Q: The target is Holliday junction branch migration complex subunit RuvA, from Acidobacteriota.

Target sequence: MSGYLRGRRLALEPERLVLDTNGVGYAVRIPLSTYFELDKLDPTAEIGLFIHTHVRADAIELFGFWTEAERTVFEHCLAVSGVGPRLAQVVLSGGSTTDLLNAIGGGNVAALTRIPGIGRKTAERMVLELREKAKTLLAEAGAEPPEAEPEAGREDEQEQAVSALVNLGYRASEAQRAVSRVLAEEPEMDFQELLRRSLRQLSRL

Starting antibody Fv: VH: QVQLQQSGGGSVKPGGSLKLSCSASGFSIEYELMSWVRQTPEKRLEWVASMHNEGMIYYPDTVKGRFTISRDTVKNIVYLQMSSLRSEDTAMYYCVRFDGYGSYWGQGTTVTVSS VL: DVLLTQTPLSLPVSLGEQASISCRSSQSLLALNGDNQLEWYLQKPGQSPKLLIYKASNRASGVPDRFSGSGSGTDFTLKISRVEAEDLGIYYCFQEGVRGMTFGGGTKLEIK

Co-folded model of the target and the binder:
């Protein structure tokens, strides 16, 4: 369900925003990329987010996005059986978004299982249900079909982190600089922390 | 002030080799994306090498295996070693730093490959 | 590989008139955050190329407001509302990917 909220922030954390809309504080889950855009703004600035409302038997959750395109991608992923909103946010936030869509479009179940929270059953459903949509999403992201490659290494993780940052809208050169600087400080870092710290460096510009 | 001062180049016969140099000042090359871009006599711009660090080096298929980008971070110099040169490698070669939504270009170095 | 196709290859104009240059990408350049990762460069005679437009529509520092970029996805346009003599040169569209970069074929802007 698609919506929009405009207001002022009451609280901002990496994956959580409380947005005051005319005296009502909405708790909104946000991707890391949206957090960094919000963190750049004056705390008193009025902000607008594209909203997906997710209804469960015991909860109503709001997911907020900086752009309408981000919400659209999220909603396409949500349409797959076994893909919930948290996993769909991993698709948007992770460095494997393009690889996920390429794997879906190419039927590569093994590649999909490498994504945190995606098991073989879920990966098979993603291929079955999202393949046509993955081709459309790849065209919108400007991605090329991947070549078959050997097992991942540290160099592959650097490249995957850069690819994730480029998919979020950063130029490859600035993404490469951020990733390289973070790894120079702490060479042994997991992929999610590498991405998070790289985003932090990029947002400080 | 960011500056890229190029040297090297010249004329060479097919199959020959040349090494281009690019001396950077006003910044350290250690964490920057340094690239080589050539401009053909027909005024097409062609990317030929990029390097951010020793583990992130890229080439197009047209020069892969023949060209090698390298650097000396102490002297702050980027190199392009060109081998097995062909007549289609004749171009003005630019050293380029890409920096977010900015780029800094050297003055260019002419390479001519002819009999 | 991303291919960029520019049209026209040569664009004669009179001073003070509008110029329009097209760039088509073989793949979408639209990022997930809504930005289009396409740039425009101008190479004036005897100079190296200089950044003119980034993210398809944003003018680089010092670029006059007579330059504007538009488009999304695969189709992009650069417009010069009132051509001046200092605008002469070759215009290139450009994209930067993780494993490489691509320039369009170039459009030579020249005075009739």
């Amino acid at each position: 369900m698609s919506g929009y909220l405009r207001g002022r922030r009451l609280a901002l954390e990496p994956e959580r925003l409380v947005l005051d809309t005319n005296g009502v504080g909405y708790a909104v889950r946000i991707p890391l990329s949206t957090y960094f855009e919000l963190d750049k703004l004056d705390p008193t600035a009025e902000i607008g987010l594209f909203i997906h409302t997710h209804v469960r038997a015991d909860a109503i959750e709001l997911f907020g996005f900086w752009t309408e395109a981000e919400r659209t991608v999220f909603e396409h992923c949500l349409a797959v059986s076994g893909v919930g909103p948290r996993l769909a946010q991993v698709v948007l936030s992770g460095g494997s978004t393009t690889d996920l869509l390429n794997a879906i479009g190419g039927g590569n179940v093994a590649a999909l299982t490498r994504i945190p929270g995606i098991g073989r059953k879920t990966a098979e459903r993603m291929v079955l249900e999202l393949r046509e949509k993955a081709k459309t999403l790849l065209a919108e992201a400007g991605a090329e079909p991947p070549e078959a490659e050997p097992e991942a290494g540290r160099e592959d993780e650097q490249e995957q982190a850069v690819s994730a940052l480029v998919n979020l809208g950063y130029r490859a050169s600035e993404a490469q600089r951020a990733v390289s600087r973070v790894l120079a400080e702490e060479p042994e870092m997991d992929f999610q922390e590498l991405l998070r710290r790289s985003l932090r460096q990029l947002s400080r510009l | 002030q960011v500056q890229l001062q190029q040297s090297g180049g010249g004329s060479v016969k097919p199959g020959g080799s040349l090494k281009l140099s690019c001396s950077a000042s006003g910044f350290s090359i250690e964490y920057e994306l340094m690239s080589w871009v050539r401009q053909t006599p027909e005024k097409r711009l062609e990317w030929v090498a990029s390097m951010h660090n020793e583990g992130m080096i890229y080439y197009p298929d047209t020069v892969k295996g023949r060209f090698t980008i390298s650097r000396d971070t102490v002297k702050n110099i980027v190199y392009l070693q060109m081998s097995s040169l062909r007549s289609e490698d004749t171009a003005m070669y630019y050293c380029v730093r890409f920096d977010g939504y900015g780029s800094y270009w050297g003055q260019g170095t002419t390479v001519t490959v002819s009999s | 590989d991303v291919l960029l196709t520019q049209t026209p290859l040569s664009l004669p104009v009179s001073l003070g008139e509008q110029a329009s240059i097209s760039c088509r990408s073989s793949q979408s350049l639209l990022a997930l955050n809504g930005d289009n990762q396409l740039e425009w460069y101008l190479q004036k005679p005897g100079q190296s190329p200089k950044l003119l437009i980034y993210k398809a529509s944003n003018r680089a520092s010092g670029v006059p407001d007579r330059f504007s970029g538009s488009g999304s996805g695969t189709d992009f346009t650069l417009k010069i509302s009132r051509v001046e003599a200092e605008d002469l040169g070759i215009y290139y569209c450009f994209q930067e990917g993780v494993r490489g970069m691509t320039f369009g074929g170039g459009t030579k802007l020249e005075i009739k």

A: All structures and outcomes here are computed from models of the binding interface, not measured.

Q: Numbering runs sequentially along each chain, and residues without VH or VL are the target's. What does VH Y31->Q / VL N33->F / VL E96->Y do?

A: It scores below the starting design. In the parent sequence, VH Y31 lies against R181 and A184, VL N33 hydrogen-bonds to the L168 backbone, and VL E96 pairs with R171 and bonds to S173. The variant cannot be placed reliably, so lost polar bonds are only a possible cause.

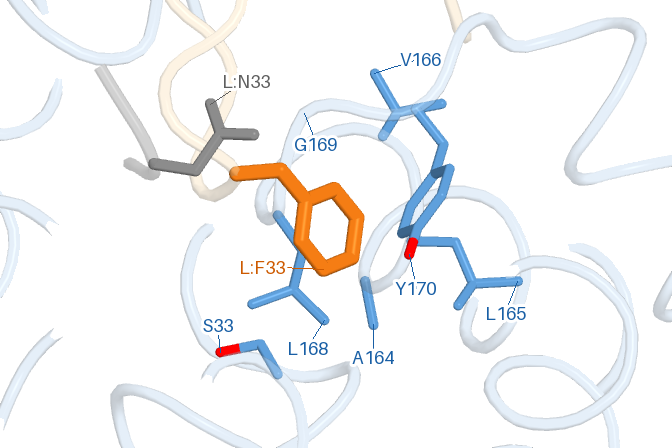
VL N33->F overlaid on the parent pose near L168 and G169, with the old side chain gray, the new one orange and target residues blue. Dashes in these pictures mark polar contacts in a single prediction; the text goes by what most predictions agree on, which may be fewer bonds.

Q: What about VH D99->Y?

A: Predicted affinity rises, and this becomes the parent sequence. The CDR-H3 aspartate formed a salt bridge with R177, whereas tyrosine rests against that arginine. The VH G100 backbone gains a hydrogen bond to E174, and VH Y58 reaches E159. An aromatic ring may suit arginine's flat, charged end, and removing an acid near E174 may also help.

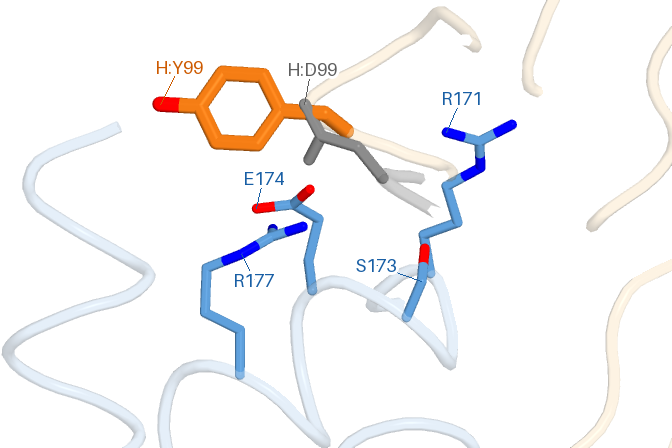
VH D99->Y with R171, S173, E174 and R177.

Q: How does VH G100->N / VL Q37->R / VL V98->A fare?

A: The predicted effect is negative. In the parent sequence, VH G100 bonds through its backbone to R171 and E174, VL Q37 bonds to the G169 backbone, and VL V98 covers V162, S163 and V166. Alanine would cover less of that helix, but without a dependable model the cause stays open.

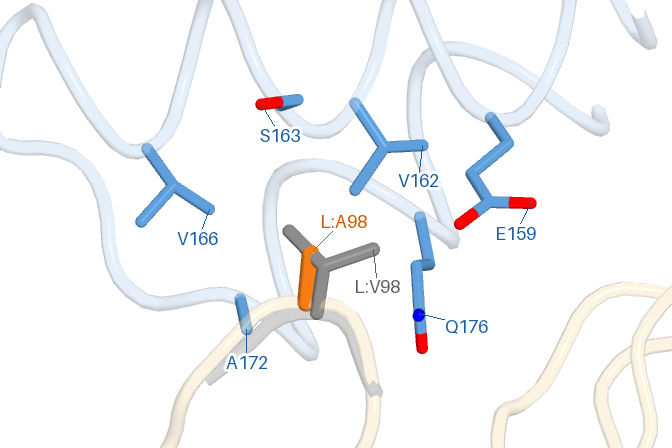
VL V98->A overlaid on the parent pose near V162, S163 and V166.

Q: And VH G100->N alone?

A: Computed binding goes down. Asparagine keeps the backbone bonds to R171 and E174, so the contacts do not explain the drop. The loop may need glycine's flexibility.

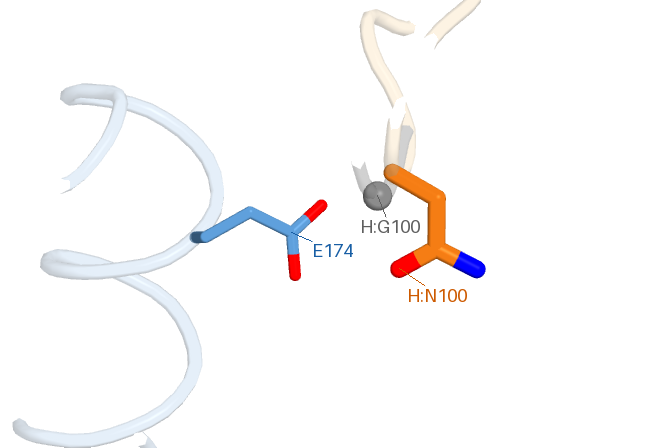
VH G100->N beside E174.

Q: What comes of VH E32->D / VH H52->Y / VH G55->S?

A: It scores about level with the parent sequence, which stays. VH D32 forms a salt bridge with R177, which the glutamate only grazed, and VH S55 touches E155. VH Y52 still meets Q176 but loses the histidine's hydrogen bonds to Q176 and S180. Gains and losses may cancel.

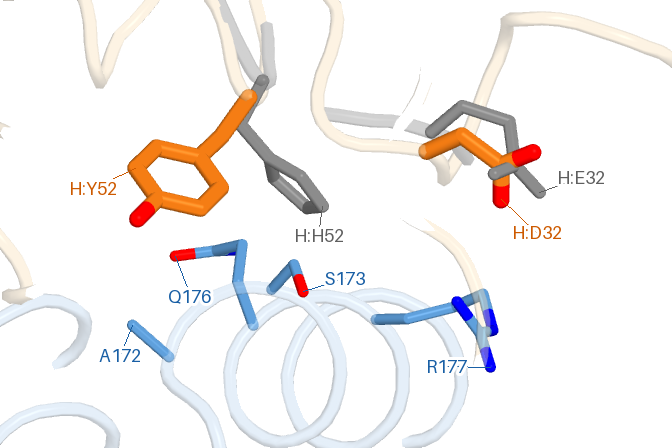
VH H52->Y and VH E32->D near Q176 and R177.

Q: What does VH Y31->L / VH G102->F / VL Q37->Y do?

A: Predicted affinity falls sharply. The mutations replace a ring lying along S180, R181 and A184, a glycine whose backbone bonds to R171, and a glutamine bonded to G169. No reliable pose emerges. Two added rings could crowd the target's G169 to R171 loop, though no mutation is isolated.

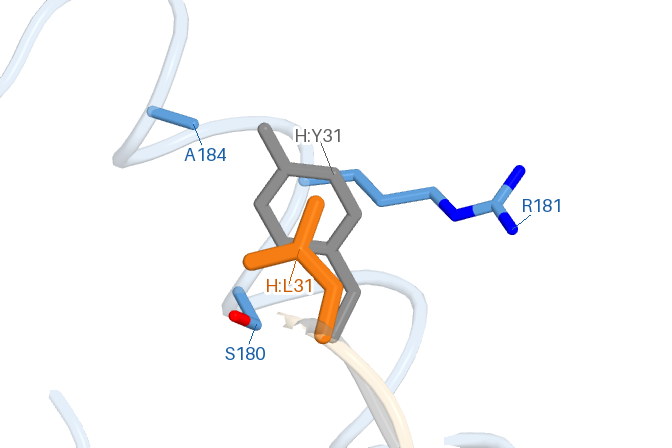
VH Y31->L overlaid on the parent pose near S180, R181 and A184.

Q: What about VL M101->L?

A: Computed binding is essentially unchanged, and the mutation is not kept. Neither side chain holds a lasting contact with the target. Hydrogen bonds appear from VH H52 to Q176 and from VL E96 to A172, without a net benefit.

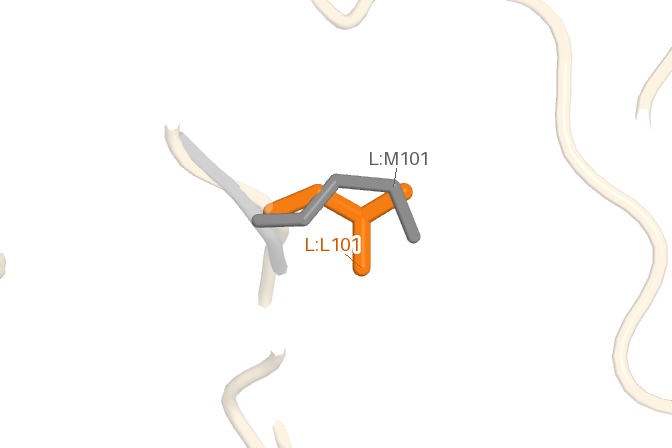
VL M101->L, with no target residue close enough to show.

Q: How does VH E32->L fare?

A: The variant is predicted to bind more weakly. Leucine lies against R177, where glutamate only brushed R177 and R181. VH Y58 loses touch with E159, while VL R99 gains it. An acid may suit these arginines even without close contact.

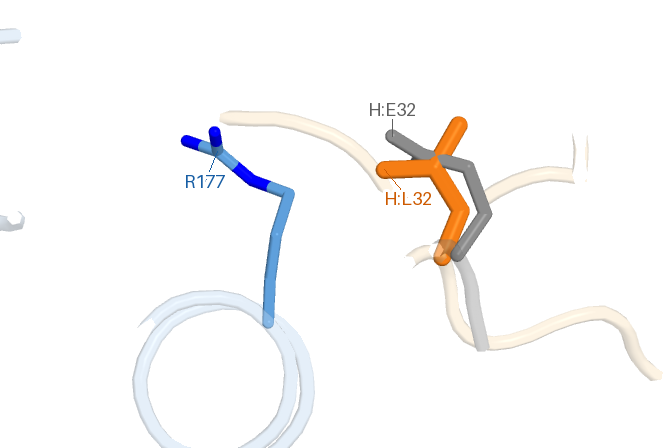
VH E32->L beside R177.

Q: And VH Y31->H?

A: The predicted effect is positive, making this the new parent sequence. The smaller CDR-H1 ring gives up A184, stays against S180 and R181, and adds a hydrogen bond to S180. VH H52 and VL E96 also gain bonds to Q176 and A172. Those two appeared with VL M101->L to no advantage, so the S180 bond is the likelier reason.

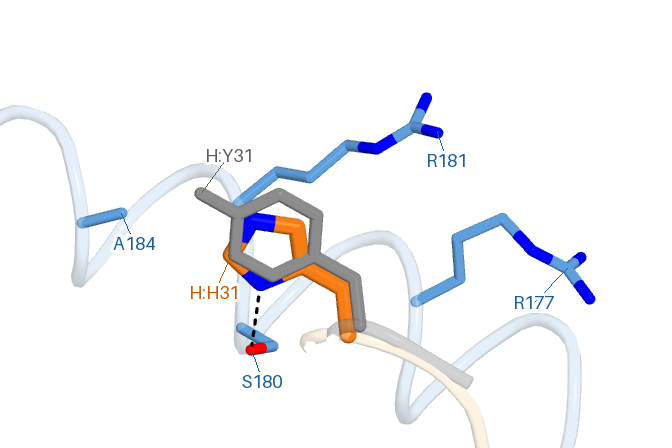
VH Y31->H with R177, S180, R181 and A184.

Q: What does VH E32->D do by itself?

A: Computed binding goes down. Glutamate now both lies against R177 and forms a salt bridge with it, and the shorter aspartate keeps only the bridge. Contacts with A172, Q176 and G169 are lost elsewhere. Since leucine also fell short, the position seems to need both charge and reach.

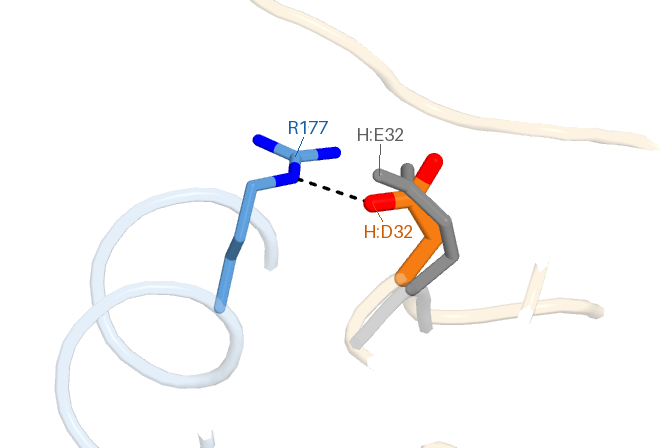
VH E32->D beside R177.

Q: What comes of VH L33->R / VH H52->T / VL V98->P?

A: It scores far below the parent sequence. There, VH L33 touches A172, S173 and Q176, VH H52 bonds to Q176, and VL V98 covers V162, S163 and V166. The variant has no trustworthy pose. Proline might distort CDR-L3, but any of the three could contribute.

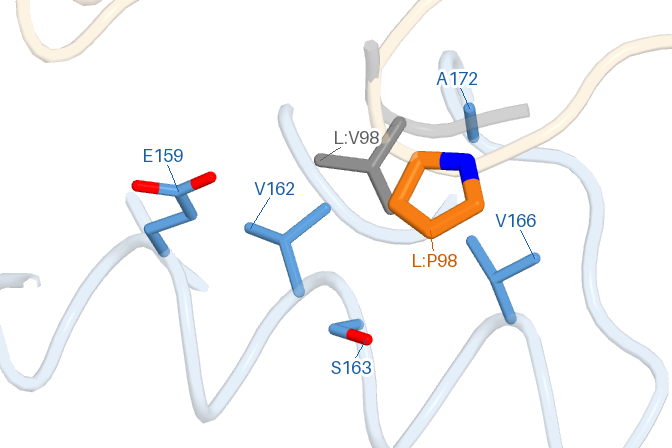
VL V98->P overlaid on the parent pose near V162, S163 and V166.

Q: How about VH Y99->E / VL L32->S / VL F94->N?

A: The predicted effect is strongly negative. VH Y99 lay against R177, VL L32 against T97, N167 and L168, and VL F94 just grazed R171. The new arrangement is too uncertain to read. Making three large side chains smaller and more polar plausibly costs packing.

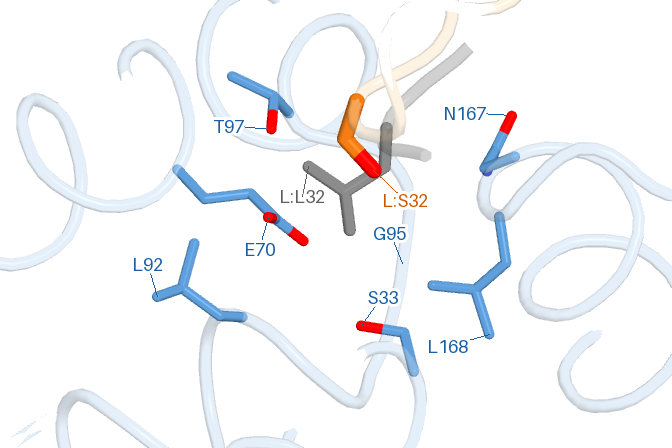
VL L32->S overlaid on the parent pose near T97, N167 and L168.

Q: What does VL L30->I / VL E39->M / VL G97->N do?

A: Predicted affinity falls steeply. VL M39 touches R171 but cannot replace the glutamate's salt bridge, and VL Q37 loses its bonds to the V166 and Y170 backbones. VL position 30 has no stable target contact either way, and VL N97 only skims V166 and A172. The lost charge pair is the leading suspect, though it is not isolated.

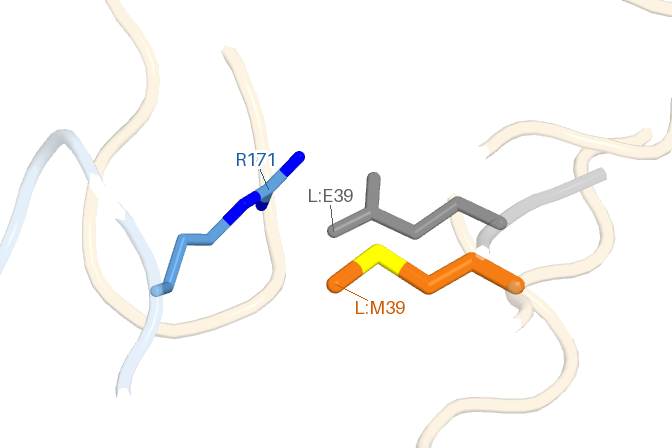
VL E39->M beside R171.

Q: And VH L33->R alone?

A: It is predicted to bind more weakly. Arginine retains leucine's contacts with S173 and Q176 but not A172, and it forms no hydrogen bond to the target. VH H52 loses its bonds to Q176, suggesting that arginine fits poorly alongside this histidine.

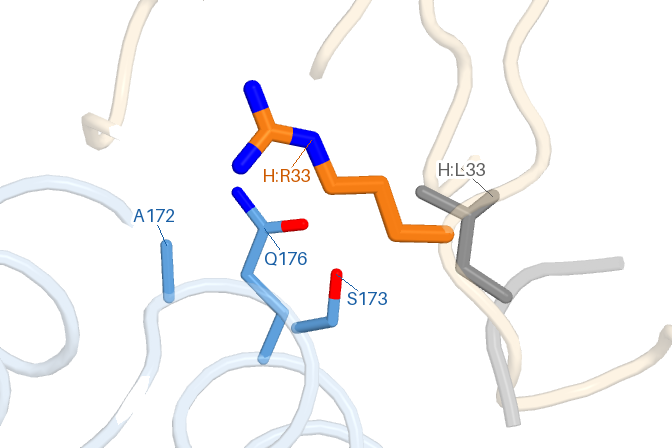
VH L33->R with A172, S173 and Q176.

Q: What about VH H31->Y / VH H52->F / VH G55->S?

A: This scores below the parent sequence. VH Y31 regains A184 but loses the S180 hydrogen bond. VH F52 spreads over Q176, R177 and S180 without the histidine's bonds to Q176, and VH S55 touches E155. Broader contact apparently does not repay the lost hydrogen bonds.

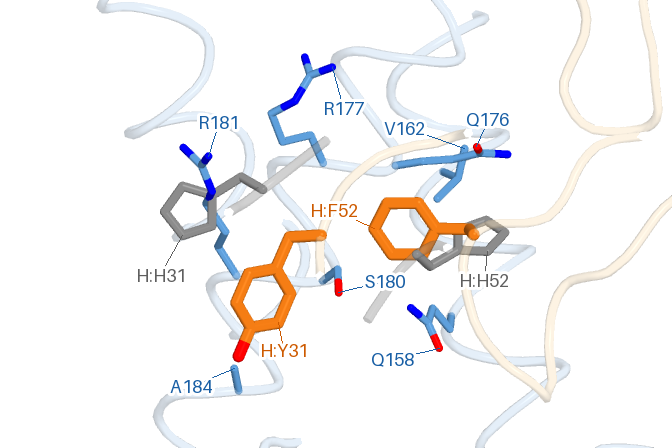
VH H31->Y and VH H52->F near Q176, R177, S180 and R181.

Q: How does VH L33->R / VH H52->T / VH G55->S fare?

A: Computed binding goes up, and all three are carried forward. VH R33 and VH T52 both hydrogen-bond to Q176, and VH S55 bonds to Q158 where glycine had no lasting contact. In CDR-H2, VH N53 also gains a bond to S180, and VH M56 shifts from E159 to Q176 and V179.

Arginine alone was unfavorable, so the smaller threonine may make room for it, but the credit belongs to the combination. The same pair scored far lower with VL V98->P in place of the serine, which adds suspicion to that proline.

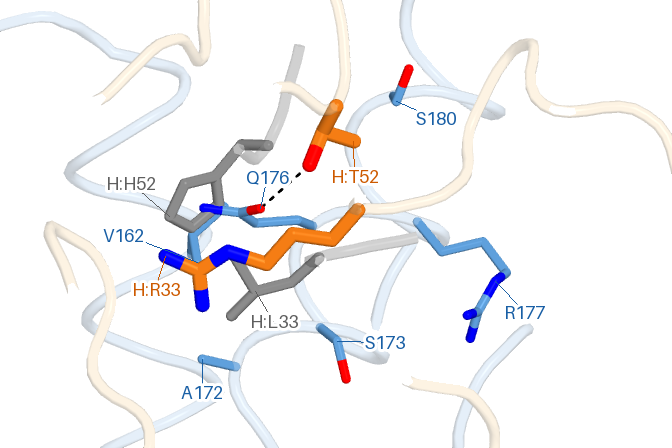
VH L33->R and VH H52->T near S173, Q176 and S180.

Q: What does VL K55->N do?

A: Predicted affinity holds about steady, and the parent sequence stays. Neither residue at this CDR-L2 position engages the target consistently, and an added contact between VL L32 and L168 makes no evident difference.

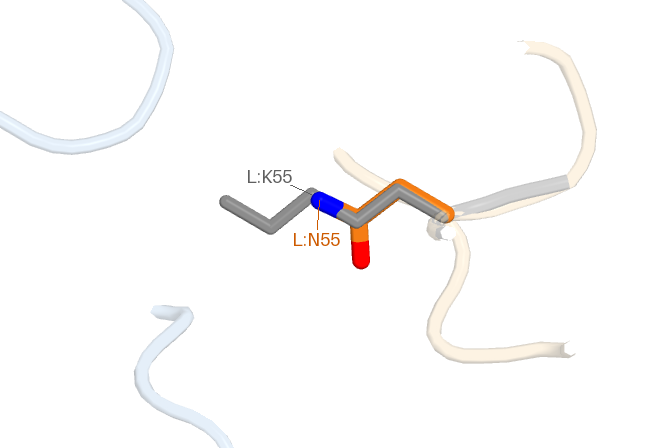
VL K55->N, with no target residue close enough to show.

Q: Which design comes out best overall?

A: The one carrying VH Y31->H / VH L33->R / VH H52->T / VH G55->S / VH D99->Y, with VL unchanged. It scores far above the start, though its modelled interface is only moderately certain.

Final sequence: VH: QVQLQQSGGGSVKPGGSLKLSCSASGFSIEHERMSWVRQTPEKRLEWVASMTNESMIYYPDTVKGRFTISRDTVKNIVYLQMSSLRSEDTAMYYCVRFYGYGSYWGQGTTVTVSS VL: DVLLTQTPLSLPVSLGEQASISCRSSQSLLALNGDNQLEWYLQKPGQSPKLLIYKASNRASGVPDRFSGSGSGTDFTLKISRVEAEDLGIYYCFQEGVRGMTFGGGTKLEIK

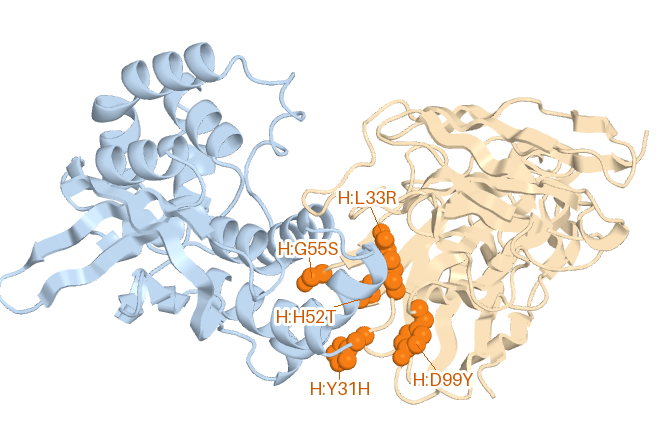
The final complex, with the target pale blue, the binder pale orange and side chains that differ from the start as orange spheres.

Q: What does this target want from a binder?

A: The predictions favor hydrogen-bonding side chains along the helix bearing Q176 and S180: histidine at VH 31, and the combination of VH R33, T52 and S55, whose serine reaches Q158. At R177 they favor tyrosine at VH 99 and glutamate at VH 32.

The loop bearing R171 is held by the acids VL E39 and E96, by VL Y41 and Q37, and by the backbones of VH G100 and G102. On the preceding helix, the nonpolar VL V98 covers V162 and V166, VL L32 and N33 meet N167 and L168, and VL R99 pairs with E159.

The predictions argue against shortening or neutralizing VH E32, putting asparagine at VH 100, and introducing VH R33 alone. Less certainly, because the evidence comes from combined mutations, they discourage removing the acids at R171, adding bulk near that loop, replacing VL V98 and trading the Q176 hydrogen bonds for a larger ring.